# Designing an antibody against a helix-turn-helix protein from Streptobacillus moniliformis

Target sequence: MKKSSNFKFRLKEALKIKNISQRMLALQTNLAPATIANYLNGRNSAKYENIEKISKVLNVDPQWLDGYDVPFSNLYANYSFTAEEKKYLDNWLNTNQLYFDSLNITSIDKENLKQAMIESFIRSLKNKDK

Starting antibody Fv: VH: EVQLQQSGAELVKPGASVKLSCTASGFDLAFWFMHWVKQRPEQGLEWIGRILLVVGDLKYDPKFQGKATITADTSSNTAYLQLSSLTSEDTAVYYCARGLTMEYWGQGTTLTVSS VL: DIVLTQSQKFMSTSVGDRVSVTCKASQNVDDFLAWYQQKPGQSPKALIYSASNRYSGVPDRFTGSGSGTDFTLTISNVQSEDLAEYFCQQLYDSPLTFGGGTKLEIK

In silico complex, binder last:
């Protein structure tokens, strides 16, 4: 696997994308707030165990978070969509994004709901193939 | 093999709109950051914006908001850049690039806006 | 917007020389800086990520250094194929701005 970044940079970007604070990440990973802060300022490197904990909370691929040139998410990256299935997924995400933006819920809950819907969609496609 | 194949050169009139395409092969576009970059002679490279479809992340340089619209179509594995209300200032080469750190680049599309 | 200044727009050198291309950021960008090479008629090619790390396949005569606001791309033992324009880019904050470029000419 090729690297194109590092954990510090990927963590900073992932927090921005997911709209989650350092404090909330520390809480949800059961890591000390100082541990998260030291990852972001580069004072400490993370053992893979903590990269995995953080990646699960942020719902990103742990190898992506560690700076490797891999897909952002491991949730459905290994599923091979047909062109028709990709069209349905794209329409579904675009249609539901406006609805989710209208809900008065946290960014974390919004993201978790989107991931749950994508996961359910993928399972539905896999079951049809069987 | 990772490839980004961009659409062919465009010659358009001022005031029109154009939609440039960037078709990905060797990877699923939905799971990768896709960027658009403008290059004019003597003015260097200008980042337009990026999309990460799987989470709905869409960001623009403010100076391109209202001018540029970035979309993607997972069924055709293609990213798009639409430019509206074209002027001579939009004459440029437009690149797509993949990855958070823009490690893979398309071949570029030349857009000429001329009356 | 974070402004990246490449103070030398043109540099002329000879094969075998050592040349340094500078990039100065208007604010701290940590080590979130990339370098690109664009040969005439080609698209940009990524050379350096995180200020100092070469991408796979990039010759080791290309060396990135710096952090914070001051960055340097050094090309040792310059080759004729290094004729290109070199750009820095900050990835610290949106918009992800580029430097103005430095054209390297080989005598």
């Amino acid at each position: 696997m090729k690297k194109s970044s590092n954990f510090k940079f990927r963590l900073k970007e992932a927090l921005k994308i997911k709209n989650i604070s350092q404090r909330m990440l520390a809480l949800q990973t059961n890591l000390a707030p100082a541990t998260i802060a030291n990852y972001l300022n580069g004072r400490n490197s993370a053992k893979y165990e903590n990269i995995e904990k953080i990646s699960k909370v942020l719902n990103v691929d742990p190898q992506w978070l560690d700076g490797y040139d891999v897909p952002f998410s491991n949730l459905y990256a290994n599923y091979s969509f047909t062109a028709e299935e990709k069209k349905y997924l794209d329409n579904w995400l675009n249609t539901n994004q406006l609805y989710f933006d209208s809900l008065n819920i946290t960014s974390i809950d919004k993201e978790n709901l989107k991931q749950a819907m994508i996961e359910s969609f993928i399972r539905s496609l896999k079951n049809k193939d069987k | 093999e990772v490839q980004l194949q961009q659409s062919g050169a465009e010659l358009v009139k001022p005031g029109a709109s154009v939609k440039l395409s960037c078709t990905a092969s060797g990877f699923d576009l939905a799971f990768w950051f896709m960027h658009w970059v403008k290059q004019r002679p003597e003015q260097g490279l200008e980042w337009i914006g990026r999309i990460l479809l799987v989470v709905g992340d869409l960001k623009y340089d403010p100076k391109f908001q209202g001018k540029a619209t970035i979309t993607a179509d997972t069924s055709s594995n293609t990213a798009y850049l639409q430019l509206s209300s074209l002027t001579s200032e939009d004459t440029a080469v437009y690149y797509c690039a993949r990855g958070l750190t823009m490690e893979y680049w398309g071949q570029g599309t030349t857009l000429t806006v001329s009356s | 917007d974070i402004v990246l200044t490449q103070s030398q727009k043109f540099m002329s050198t000879s094969v075998g020389d050592r040349v340094s291309v500078t990039c100065k950021a208007s604010q701290n960008v940590d080590d979130f800086l990339a370098w690109y090479q664009q040969k005439p008629g080609q698209s940009p090619k990524a050379l350096i990520y995180s200020a100092s790390n070469r991408y796979s396949g990039v010759p080791d005569r290309f060396t990135g250094s710096g952090s914070g606001t001051d960055f340097t791309l050094t090309i040792s033992n310059v080759q004729s194929e290094d004729l290109a324009e070199y750009f820095c880019q900050q990835l610290y904050d949106s918009p992800l701005t580029f430097g103005g470029g430095t054209k390297l000419e080989i005598k």

The target was a helix-turn-helix domain protein from Streptobacillus moniliformis. The site included a loop near the N-terminus (Lys2 to Asn6), the helix after it (Lys8 to Ile17), and a second loop (Asp69 to Tyr76). The light chain faced the first loop and the start of the helix. The heavy chain spanned the helix and both loops, and also reached Trp64, Lys86 and Asp90.

All structures and binding effects described here were computed, and none was measured. Antibody residues carry H: or L: for the heavy or light chain and are numbered sequentially along each chain, while target residues have no prefix. Each variant was compared with the reference, the best design up to that point.

1. L:Asp31→Asn altered a CDR-L1 residue that formed a salt bridge with Lys8. Predicted affinity decreased sharply, and the variant could not be placed reliably on the target. Asparagine is nearly the same size as aspartate but neutral, which suggested that the charge mattered here, even with L:Asp30 also paired with Lys8.

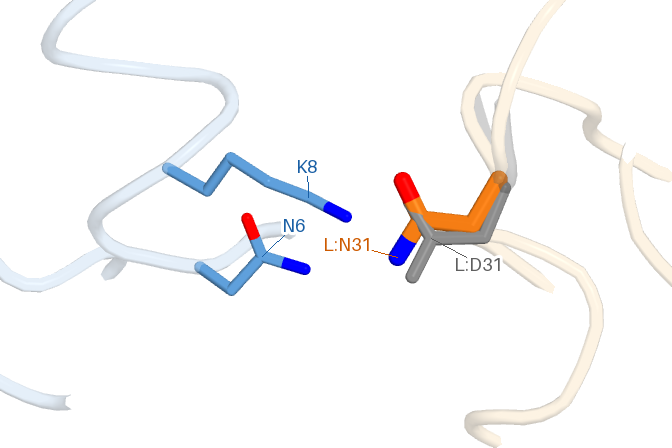
L:Asp31→Asn is laid onto the reference pose near Asn6 and Lys8, with the old side chain gray, the new one orange and target residues blue. Here and below, any dashes link polar atoms that lie close in one sampled model; the text follows the consensus of the predictions, so the two can differ.

2. H:Phe31→Asp, in CDR-H1, replaced a ring that rested against Pro71 and Tyr76, on a residue whose backbone hydrogen-bonded to that of Phe72. The change was expected to help, and this variant became the reference. Aspartate kept the Pro71 contact and the backbone bond, and added hydrogen bonds to Ser73 and the Tyr76 backbone. Nearby, H:Asp28 gained a salt bridge with Lys86. The loop's polar groups probably suited a hydrogen-bonding partner better than a ring.

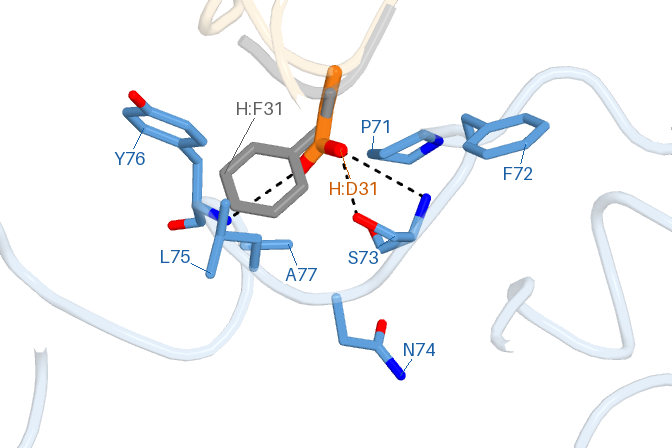
H:Phe31→Asp is shown beside the target loop from Pro71 to Ala77.

3. H:Glu103→Ser removed a CDR-H3 negative charge that lay close to another on Asp69. Predicted affinity stayed about level, and the reference was kept. Serine made a hydrogen bond to Asp69, but trading a likely repulsion for that bond brought no clear benefit in this design.

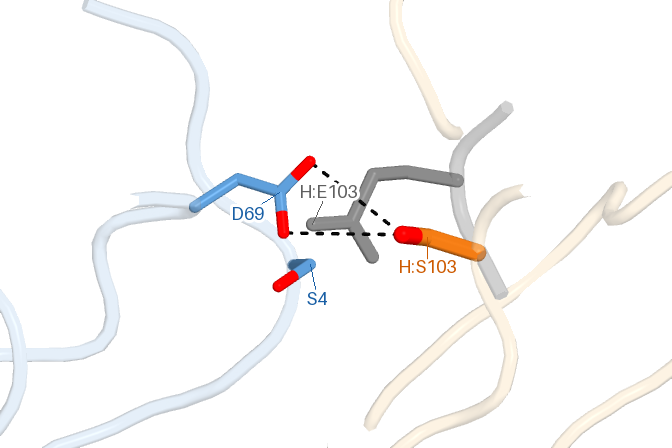
H:Glu103→Ser is shown with Ser4 and Asp69.

4. L:Tyr92→Asp changed a CDR-L3 residue that leaned on Lys12 and used its backbone to hydrogen-bond with Lys12 and Lys16. This was expected to make little difference and was not adopted. The backbone bonds survived and aspartate formed a salt bridge with Lys12, while the bridge from H:Asp28 to Lys86 disappeared. The new charge pair may only have made up for the lost ring contact.

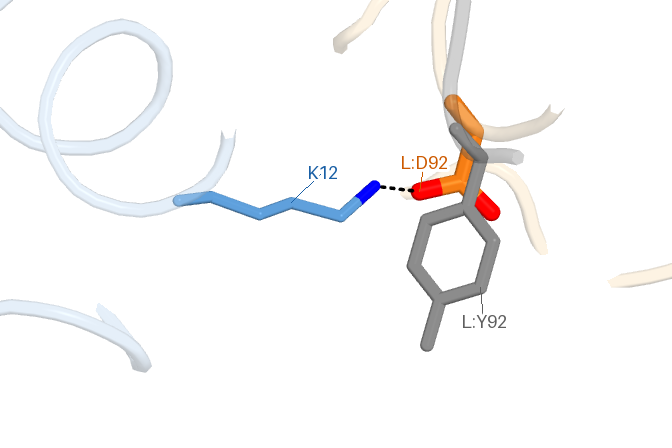
L:Tyr92→Asp is shown next to Lys12.

5. H:Asp31→Glu lengthened the residue that touched Pro71 and hydrogen-bonded to Phe72, Ser73 and Tyr76. With predicted affinity essentially unchanged, aspartate stayed. Glutamate held the Phe72 backbone bond, bonded to both the side chain and backbone of Ser73, and lay against Pro71 and Tyr76. The loop apparently accommodated either length of acid.

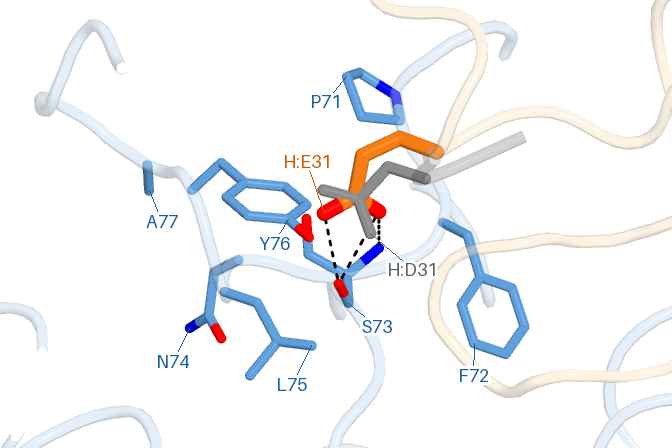
H:Asp31→Glu is shown along the loop containing Pro71, Phe72, Ser73 and Tyr76.

6. H:Val54→Ser put a small polar group in CDR-H2 where valine had packed against Leu75. The change was expected to hurt and was dropped. Serine only grazed Phe72, Glu111 and Asn112. In addition, H:Asp31 lost its hydrogen bond to Ser73, and the framework residue H:Thr74 lost its hold on Asp90. Valine's nonpolar contact may have helped seat this whole side of the heavy chain.

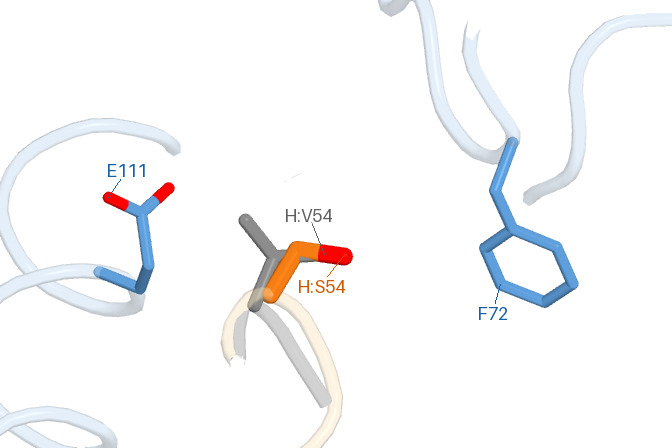
H:Val54→Ser is shown near Phe72 and Glu111, with the reference antibody laid onto the variant's pose.

7. H:Asp57→Met, also in CDR-H2, exchanged an acid lying against Ile17 for a longer, nonpolar side chain. Predicted affinity decreased steeply, no dependable binding arrangement emerged, and aspartate was retained. Methionine would seem a natural neighbor for isoleucine, so the contacts did not explain this result.

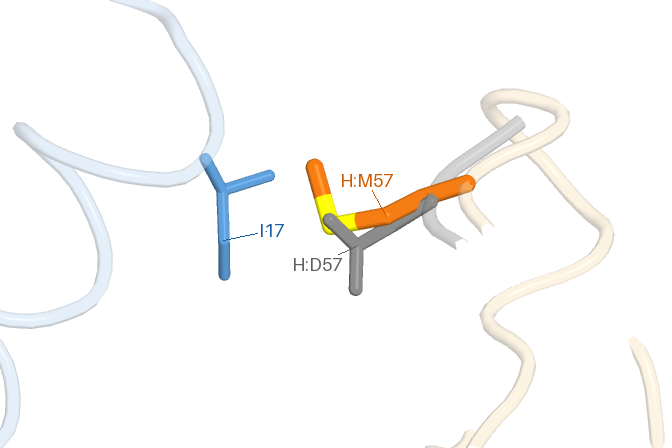
H:Asp57→Met is laid onto the reference pose beside Ile17.

8. H:Arg98→Ile changed the CDR-H3 residue that formed a salt bridge with Asp69. This was expected to hurt badly, and the variant, whose position on the target was uncertain, was set aside. Isoleucine has neither arginine's reach nor its charge, so the likely cost was leaving Asp69 without a positive partner.

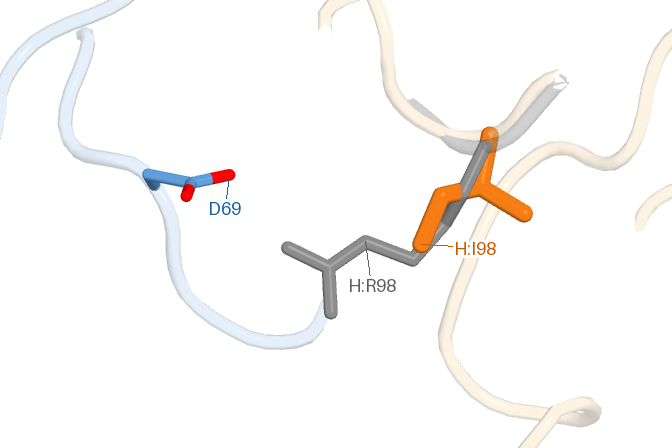
H:Arg98→Ile is laid onto the reference pose opposite Asp69.

9. H:Thr101→Glu replaced a CDR-H3 threonine that touched Phe9 and hydrogen-bonded to the Ser4 backbone. Predicted affinity increased, making this the new reference. Glutamate kept the Phe9 contact, hydrogen-bonded to Ser5 and formed a salt bridge with Arg10, although L:Tyr49 lost touch with Lys3. The longer, charged side chain probably paid off by reaching an arginine that threonine had left unused.

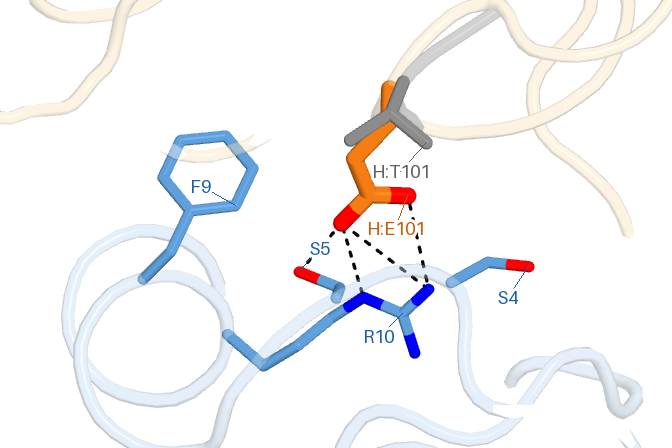
H:Thr101→Glu is shown among Ser4, Ser5, Phe9 and Arg10.

10. H:Leu100→Phe enlarged the neighboring residue, which nestled against Phe9, Glu13 and Trp64. Predicted affinity decreased, so leucine remained. Phenylalanine still met Phe9 and Glu13 but no longer Trp64. The salt bridge from H:Arg50 to Glu13 also broke, while L:Tyr49 regained Lys3. The rigid ring seemed a poorer fit for this space than leucine's branched tip.

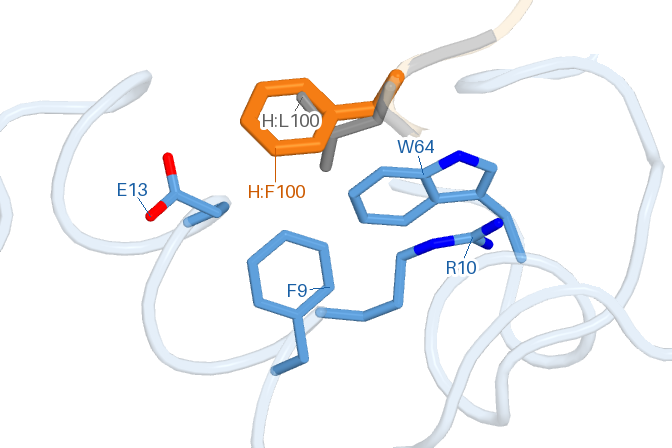
H:Leu100→Phe is shown with Phe9, Arg10, Glu13 and Trp64.

11. H:Asp31→Ile placed a branched hydrocarbon where aspartate touched Pro71 and hydrogen-bonded to Ser73 and the Phe72 backbone. The change was expected to hurt severely and was not kept. Isoleucine lay against Pro71, Tyr76 and Ala77 but made neither hydrogen bond. Phenylalanine, aspartate and glutamate had all preserved the backbone bond, so isoleucine's branching close to the main chain may have disturbed that pairing, on top of losing Ser73.

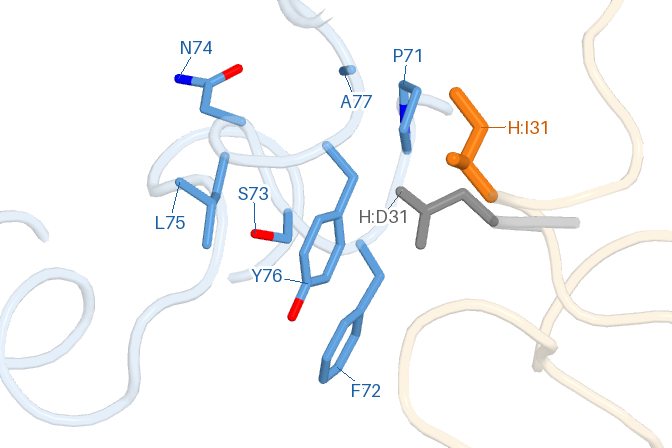
H:Asp31→Ile is shown against the loop from Pro71 to Ala77.

12. H:Asp57→Glu extended an acid that only brushed Ile17 in the current reference. Predicted affinity hardly moved, and the reference stood. Glutamate brushed Ile17 just as lightly, and H:Phe33 lost contact with Phe72. Taken with the methionine result, this hinted that the position favored an acidic or polar side chain, though no target partner accounted for it.

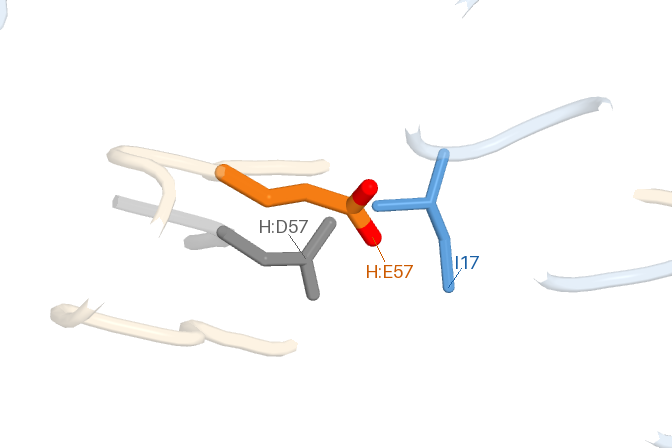
H:Asp57→Glu is shown near Ile17.

13. H:Glu103→Ser was tried again, now with H:Glu101 present. The old glutamate hydrogen-bonded to Ser4 and still sat near Asp69. This time the change was expected to help, and it was carried forward. Serine made only faint contact with Ser4 and Asp69, but H:Glu101 settled against Ser4 and L:Tyr49 recovered Lys3. Shedding a negative charge may have mattered more once another acid had arrived two positions away. A neutral change can therefore be worth revisiting after its surroundings shift.

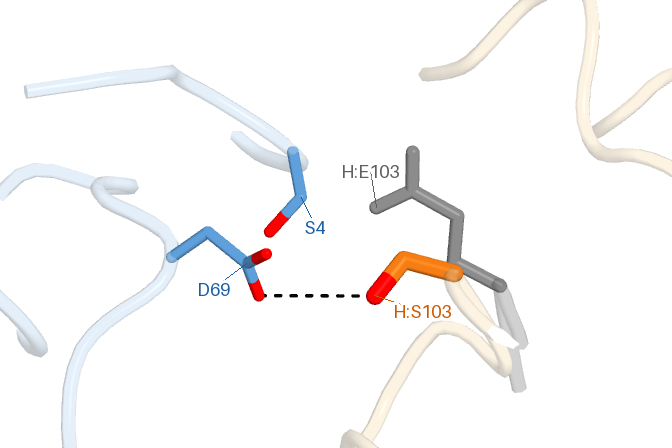
H:Glu103→Ser is shown with Ser4 and Asp69.

14. L:Tyr92→Glu changed a residue whose listed contact was now a backbone hydrogen bond to Lys12. Predicted affinity was much the same, and tyrosine stayed. Glutamate made backbone bonds to Lys12 and Lys16 and a salt bridge with Lys12. As with aspartate, the added pair brought no clear gain, perhaps because water competes well for an exposed lysine.

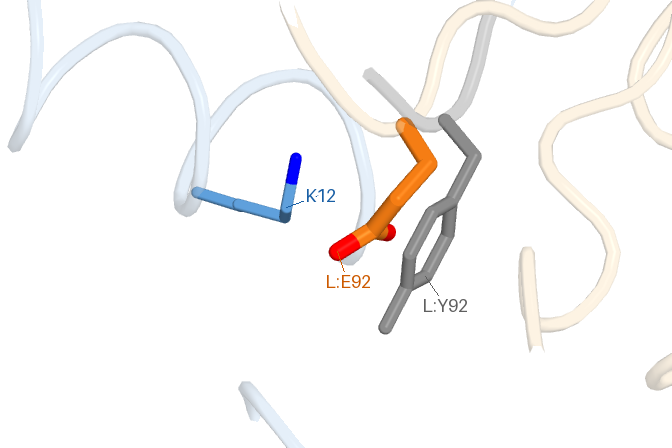
L:Tyr92→Glu is shown next to Lys12.

The best design was variant 13, which combined H:Phe31→Asp, H:Thr101→Glu and H:Glu103→Ser. Its predicted affinity was far higher than that of the starting antibody, and its interface was modelled with confidence.

Final sequences: VH: EVQLQQSGAELVKPGASVKLSCTASGFDLADWFMHWVKQRPEQGLEWIGRILLVVGDLKYDPKFQGKATITADTSSNTAYLQLSSLTSEDTAVYYCARGLEMSYWGQGTTLTVSS VL: DIVLTQSQKFMSTSVGDRVSVTCKASQNVDDFLAWYQQKPGQSPKALIYSASNRYSGVPDRFTGSGSGTDFTLTISNVQSEDLAEYFCQQLYDSPLTFGGGTKLEIK

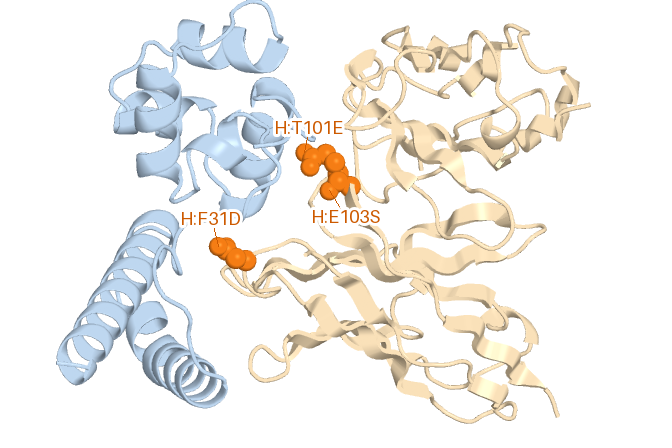
The whole final complex is shown with the target pale blue, the antibody pale orange and side chains that differ from the start as orange spheres.

For this target, the predictions favored three well-placed charge pairs: an acid at L:31 for Lys8, arginine at H:98 for Asp69, and glutamate at H:101 for Arg10. With H:Glu101 in place, they preferred a small neutral serine at H:103 to another acid near Asp69. At H:31 they favored aspartate or glutamate, able to bond to Ser73 while keeping the backbone pairing with Phe72.

The favored nonpolar contacts were modest in size, with leucine at H:100 against Phe9 and Trp64, and valine at H:54 against Leu75. H:Trp32 on the second loop, L:Phe32 on the helix and L:Tyr49 on the first loop also contributed contacts but were never varied. Either acid served at H:57, and acids at L:92 offered no advantage over tyrosine. The predictions argued against removing the charge at L:31 or H:98, and against isoleucine at H:31, serine at H:54, methionine at H:57 and phenylalanine at H:100.